The target is a DUF4268 domain-containing protein from Adlercreutzia. Every structure and every verdict on binding below was computed; nothing was measured at the bench.

Target sequence: MVKMSGELTETERVKLSYWTKYHEIAQENSEFMALFKPRKPSKDHWSTLGCGSSEYHMALLIDTQHKRIGIEFYVPDNKEIGHRAISLRDKFEAVLQLKAAPFDAKKASGLRFYKDGYDIKGKPEKWSSFIATQLRWAIAMKELIDELGL

Starting nanobody: QVQLVESGGGPVEAGGSLRLSCAASGRTRGLGGMAWFRQAPGKEREFLSVLLRFTGVTSIADSVKGRFTMSRDPAKITVYLQMNGLKPEDTAVYYCAAIRLSSLPGPLDIRDYGDWGQGTQVTVSS

## F54→L

F54 sits in CDR2 of the nanobody, where its aromatic ring packed against I139 and A140, two helical residues of the target. This swap put a branched, non-aromatic leucine in its place.

The mutant underperformed the starting design in silico by a wide margin, so the start remained the current lead. The model no longer settled on a trustworthy placement for L54. Leucine is still greasy, so the likely problem is the loss of the broad, flat ring.

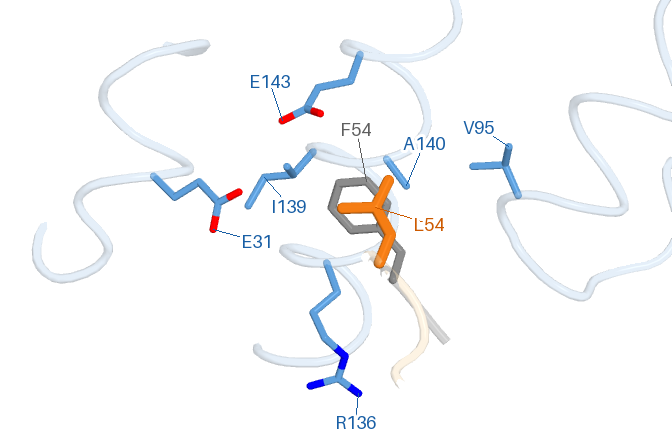
F54→L in close-up, with the old side chain in gray, the new one in orange and target residues, including I139 and A140, in blue. In every panel, a dashed line is a polar contact in that particular model; some don't hold up in repeat predictions, and the text doesn't count them.

## F54→M

The same CDR2 position was changed again, this time to methionine, a long, flexible and mostly nonpolar side chain. The residue being replaced was still the phenylalanine resting on the target's I139 and A140.

Predicted affinity fell sharply, and the starting design stayed in the lead. As with leucine, the model gave no dependable position for the new residue. Methionine has length but no ring, which suggests that general greasiness is not enough here.

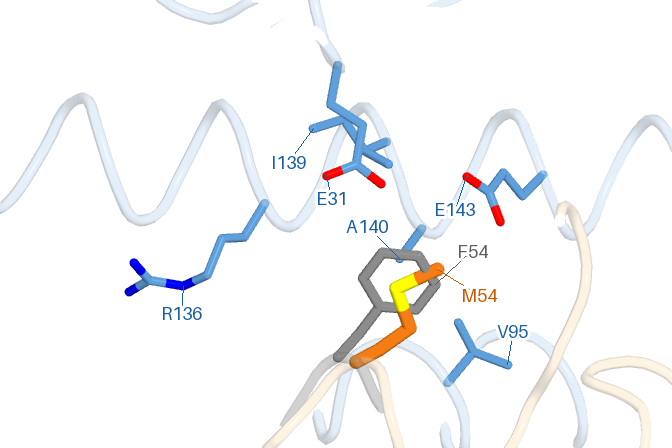
F54→M in close-up, with the target's I139, A140 and E143 among the residues drawn.

## G30→A

G30 lies in CDR1. Having no side chain, it met the target through its backbone, which hydrogen-bonded to E143. Alanine adds just one methyl group.

The predicted effect was strongly negative, and the current lead was unchanged. The backbone contact could no longer be placed with confidence. The probable reason is crowding: even a methyl group may be too much where the chain runs this close to the target.

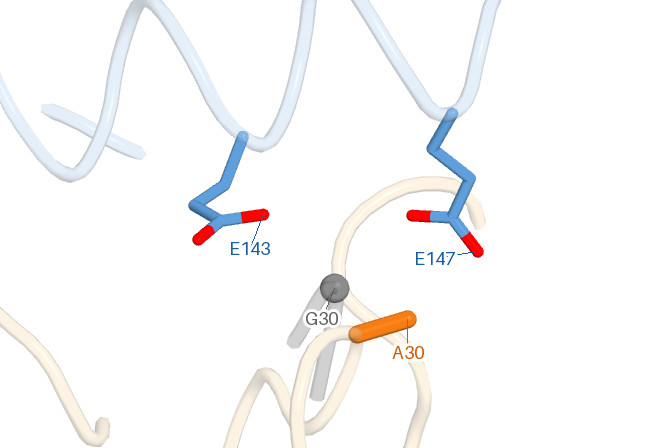
G30→A in close-up, with the target's E143 and E147.

## S103→R

S103, in CDR3, was at the edge of the interface, making only slight contact with the target's K91. The swap replaced a small polar side chain with a long, positively charged one.

This mutant outperformed the start in silico and became the current lead. Yet R103 touched K91 no more than serine had, and two positive charges would not be expected to attract. The one new contact was elsewhere, where the binder's R29 now also packed on the target's L35. The contacts don't really explain the gain.

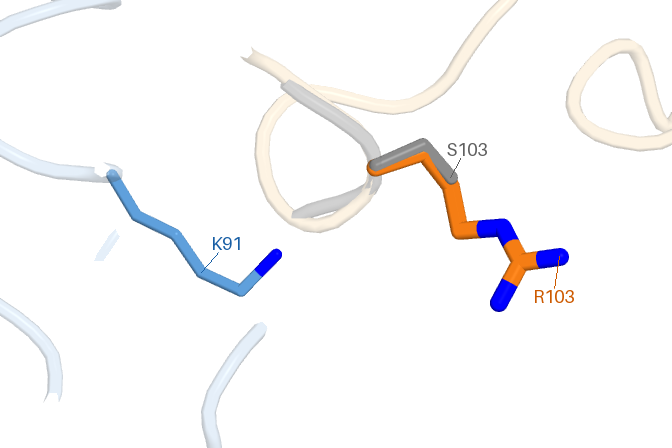
S103→R in close-up, with the target's K91.

## F54→H

With R103 in place, attention returned to F54, still packed on the target's I139 and A140. Histidine keeps an aromatic ring, but a smaller and more polar one.

The result was a large predicted loss, and the R103 design stayed in the lead. H54 kept its packing on A140 and formed a hydrogen bond to E143, but its contact with I139 was gone. A polar ring is probably a poor match for the greasy surface there, and the new hydrogen bond did not make up for it.

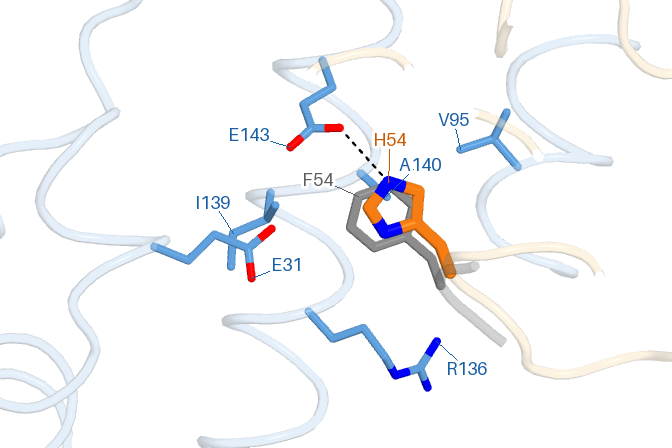
F54→H in close-up, with the target's I139, A140 and E143 among the residues drawn.

## L104→V

L104, in CDR3, reached the target through its backbone, with a hydrogen bond to K91. Valine is a slightly shorter greasy residue, so this was a modest change.

Predicted affinity hardly moved, and the current lead was kept. Beneath that flat result the contacts did shift: V104 packed on A94 and V95 in place of the backbone bond, while the neighboring P105 of the binder lost its packing on D90 and K91. The gains and losses may roughly cancel.

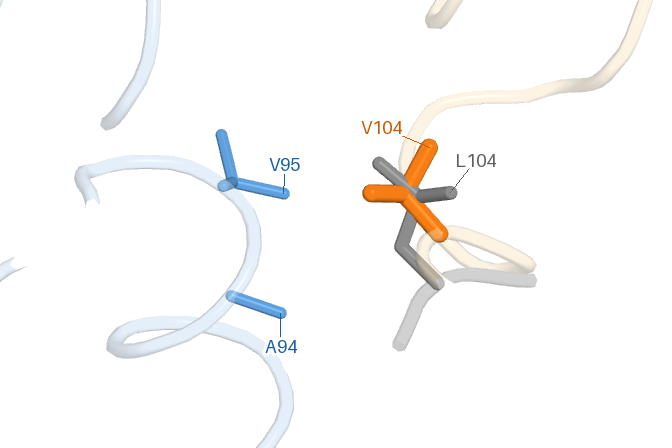
L104→V in close-up, with the target's A94 and V95.

## F54→L, now alongside R103

Leucine was tried at position 54 a second time, now in the lead that carried R103. The phenylalanine it replaced still lay against the target's I139 and A140.

Again the mutant fell far behind in silico, and the lead did not change. L54 had no reliable modelled position here either. The added charge at 103 evidently did nothing to make up for the missing ring.

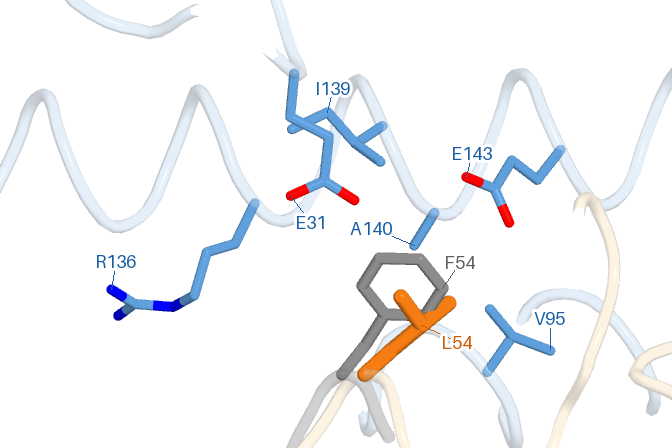
F54→L in the R103 design, with the target's I139 and A140 among the residues drawn.

## R100→K

R100, in CDR3, formed a salt bridge with the target's E147. Lysine carries the same positive charge on a slimmer, differently shaped end group.

The swap brought a predicted loss, plain but not among the largest, and the lead held. K100 still packed against E147, but the salt bridge was no longer seen, and the binder's P105 lost its contact with D90. Positive charge alone seems not to be enough; arginine's broader charged group probably suits this glutamate better.

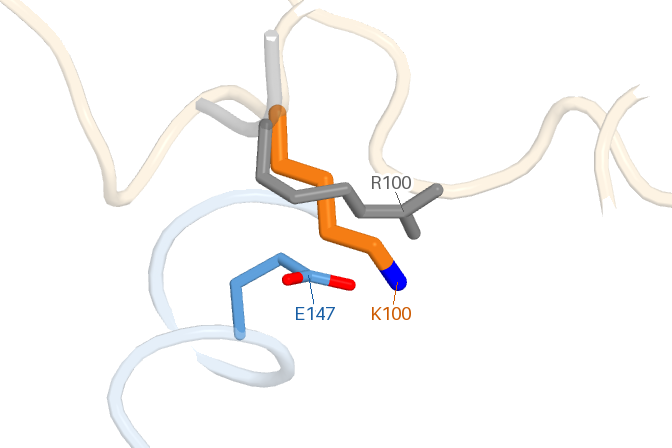
R100→K in close-up, with the target's E147.

## R29→Y

In the current lead, R29 of CDR1 packed on the target's L35 and E143. Tyrosine trades the positive charge for an aromatic ring with a hydroxyl at its tip.

Here the predicted effect was positive, and Y29 joined R103 in the new lead. The tyrosine kept both earlier contacts, and added packing on and a hydrogen bond to D146. The binder's F54 also gained a backbone hydrogen bond to R136. A side chain that is both greasy and able to hydrogen-bond likely suits this mixed patch.

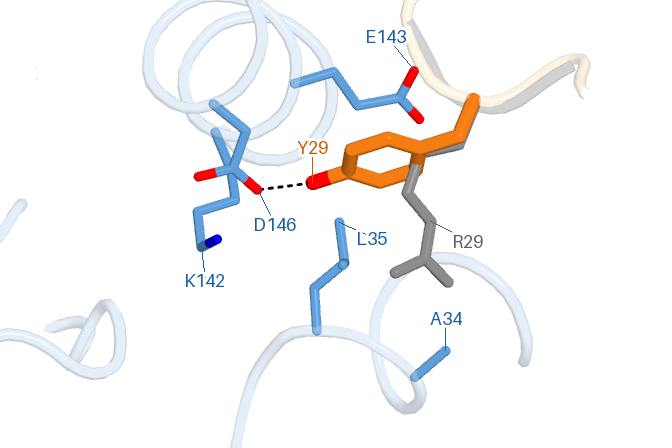
R29→Y in close-up, with the target's L35, E143 and D146 among the residues drawn.

## R53→Y

R53, in CDR2, bridged two acidic residues of the target, E31 and E143, through salt bridges. Tyrosine is large and can hydrogen-bond, but it is uncharged.

Predicted affinity dropped steeply, leaving the lead as it was. No credible placement emerged for Y53. Losing the positive charge between two glutamates is the simplest explanation.

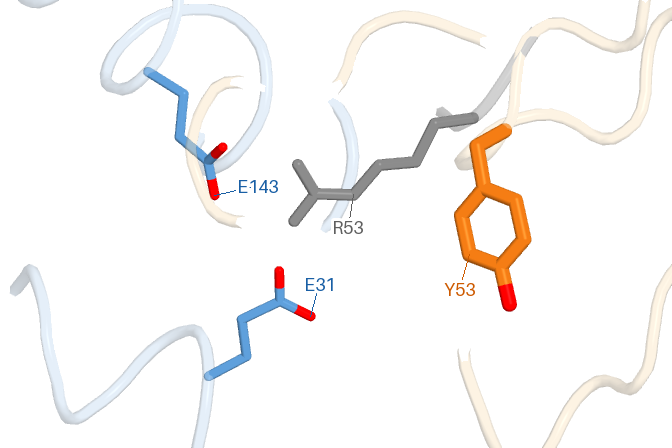
R53→Y, laid onto the earlier design's pose, with the target's E31 and E143.

## R53→V

The same arginine, with the same pair of salt bridges to E31 and E143, was next replaced by valine, which is short, greasy and uncharged.

This mutant also underperformed heavily in silico, and the lead stayed put. V53 could not be placed with any certainty. Tyrosine and valine have little in common beyond lacking a charge, which strengthens the inference that charge is what matters at this position.

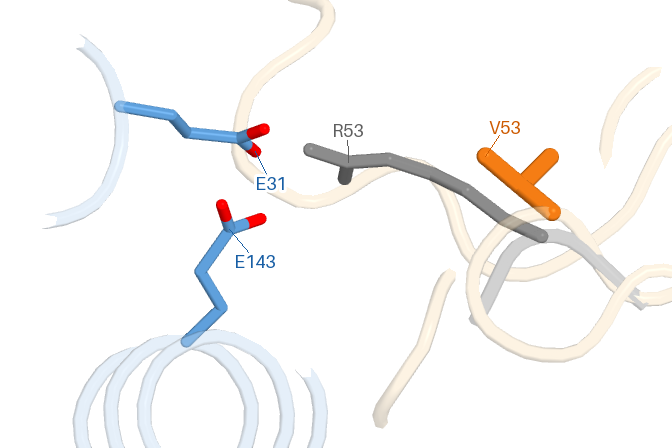
R53→V, laid onto the earlier design's pose, with the target's E31 and E143.

## Y29→T

Y29, now part of the lead, packed on the target's L35, E143 and D146 and hydrogen-bonded to D146. Threonine keeps a hydroxyl but is much smaller and has no ring.

The swap caused a large predicted loss, so Y29 was retained. T29 held on to E143 only; its contacts with L35 and D146 disappeared. It is probably too small to cover the patch that tyrosine spans.

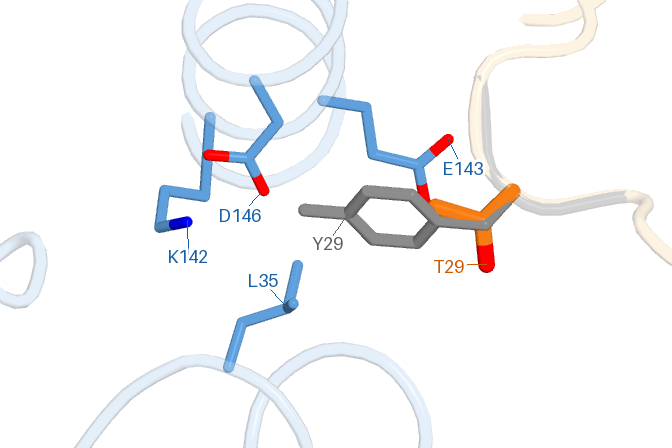
Y29→T in close-up, with the target's L35, E143 and D146 among the residues drawn.

## D112→K

D112 belongs to CDR3 but had no lasting contact with the target. The swap reversed its charge, from negative to positive.

The mutant outperformed the lead in silico by a large margin, and K112 was carried forward with R103 and Y29. K112 made no steady contact with the target either, so the contacts don't account for the gain. One possibility is longer-range attraction, since the target's surface here is rich in acidic residues, but that remains a guess.

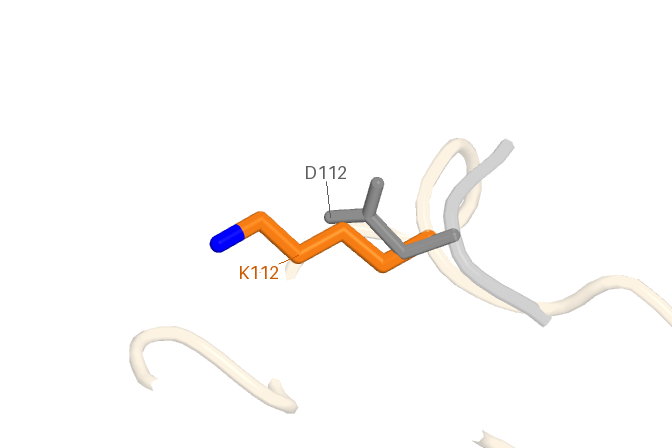
D112→K in close-up, with no target residue near enough to be drawn.

## L101→F

L101, in CDR3, packed on the target's V95, E143 and L144. Phenylalanine is also greasy, but bulkier and flat.

Predicted affinity fell a long way, and the lead was unchanged. The model lost its firm placement of the residue. The space that holds leucine is probably too tight for a full ring.

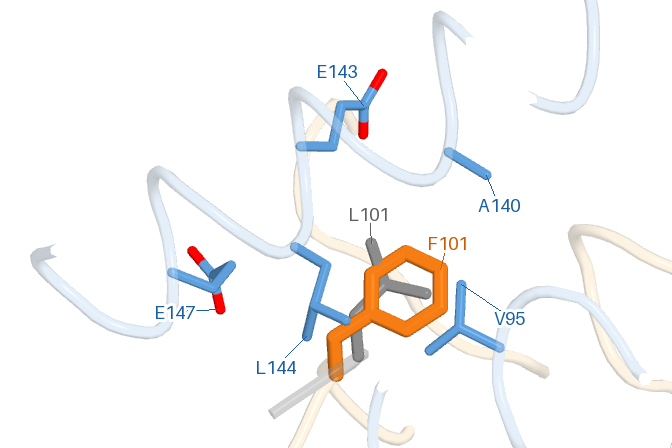
L101→F, laid onto the earlier design's pose, with the target's V95, E143 and L144 among the residues drawn.

## F54→L, now alongside K112

Leucine came up once more at position 54, now in the lead with R103, Y29 and K112. In this design F54 packed on E143 as well as on I139 and A140.

The outcome was a predicted loss, though a smaller one than leucine had brought before, and F54 stayed. This time the model did place L54, but against A140 alone, and the binder's R53 lost its salt bridge with E31. The smaller, ringless side chain likely covers too little of the surface.

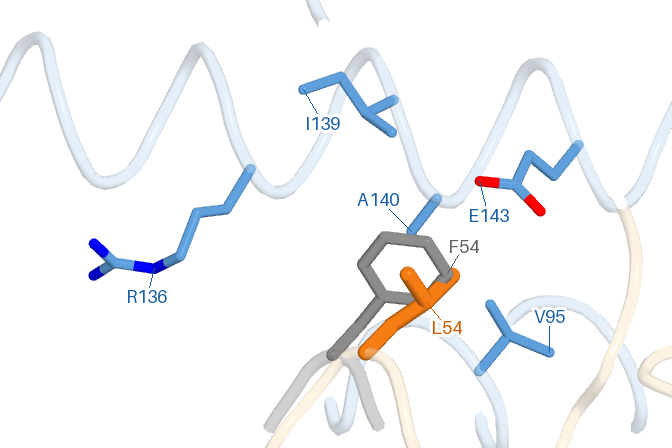
F54→L in the K112 design, with the target's I139, A140 and E143 among the residues drawn.

## F54→V

Valine, shorter still than leucine, was then tried in place of the same phenylalanine, with its packing on I139, A140 and E143.

The predicted effect was strongly negative, and the lead did not change. V54 touched only A140. Its small size probably leaves much of the surface that phenylalanine covered exposed.

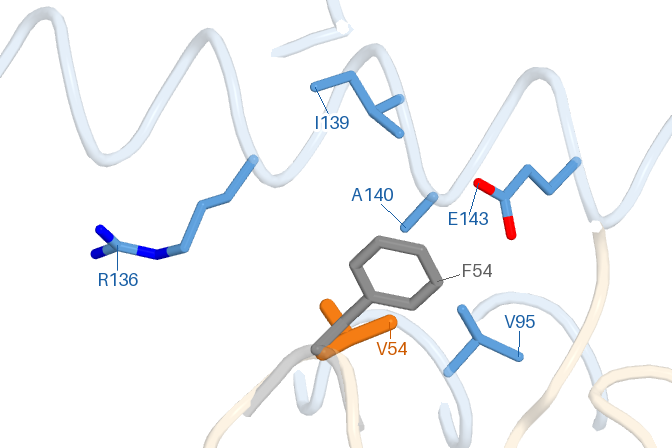
F54→V in close-up, with the target's I139, A140 and E143 among the residues drawn.

## V57→S

V57, near the end of CDR2, made only a faint contact with the target's Q97. Serine is smaller and polar.

The mutant scored level with the lead in silico, and the lead was kept. S57 formed a hydrogen bond to Q97, as did the binder's neighboring T55. These polar contacts suit glutamine, but at the rim of the interface they may add little.

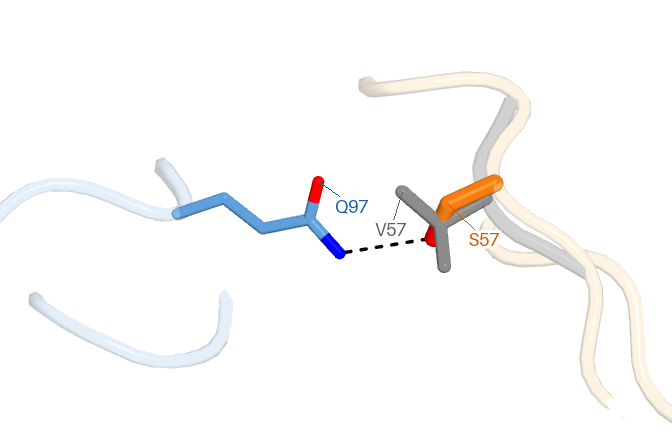
V57→S in close-up, with the target's Q97.

## G30→D

G30 still offered only its backbone, hydrogen-bonded to the target's E143. Aspartate adds both bulk and a negative charge.

A large predicted loss followed, and glycine stayed. D30 had no settled position in the model. Crowding, already suspected with alanine, fits again, and a negative charge beside a glutamate would be expected to make matters worse.

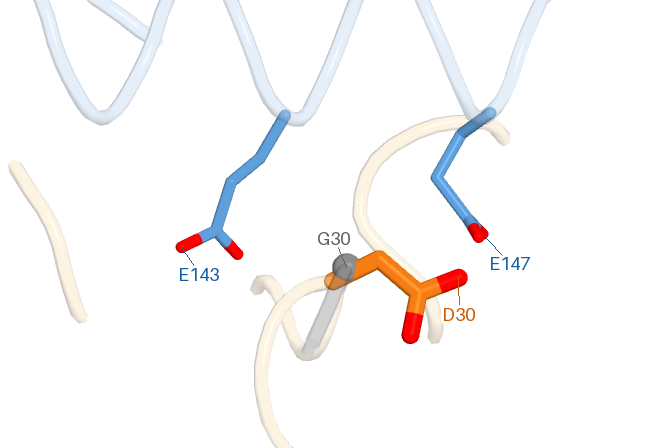
G30→D, laid onto the earlier design's pose, with the target's E143 and E147.

## The final design

The best design carries three swaps, S103→R, R29→Y and D112→K, and is predicted to bind far better than the start.

Final nanobody: QVQLVESGGGPVEAGGSLRLSCAASGRTYGLGGMAWFRQAPGKEREFLSVLLRFTGVTSIADSVKGRFTMSRDPAKITVYLQMNGLKPEDTAVYYCAAIRLSRLPGPLDIRKYGDWGQGTQVTVSS

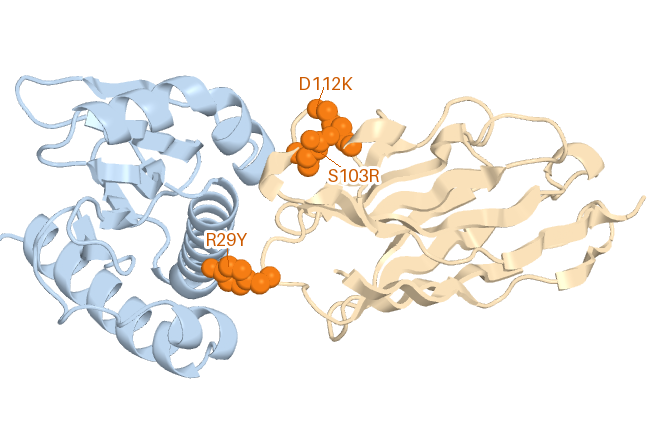
The whole final complex, with the target in pale blue, the binder in pale orange and the changed side chains as orange spheres.

## What this target wants from a binder

The predictions favor a binder that answers an acidic, helical surface with well-placed arginines and fills the greasy spots between the charges. R53 should stay positively charged to face E31 and E143; both uncharged replacements failed in the model. At 100, arginine is preferred over lysine opposite E147.

Position 54 calls for phenylalanine against I139 and A140: leucine, methionine, valine and histidine were all predicted to be worse. Position 101 favors leucine over the bulkier phenylalanine, and position 29 favors tyrosine, with threonine too small. Position 30 is best left as glycine, since both side chains tried there were costly.

Positions 57 and 104 look more forgiving, at least toward serine and valine. Finally, adding positive charge at 103 and 112 came with predicted gains that direct contacts don't explain. Extra positive charge around this acidic site is worth exploring, but the reason it helps remains open.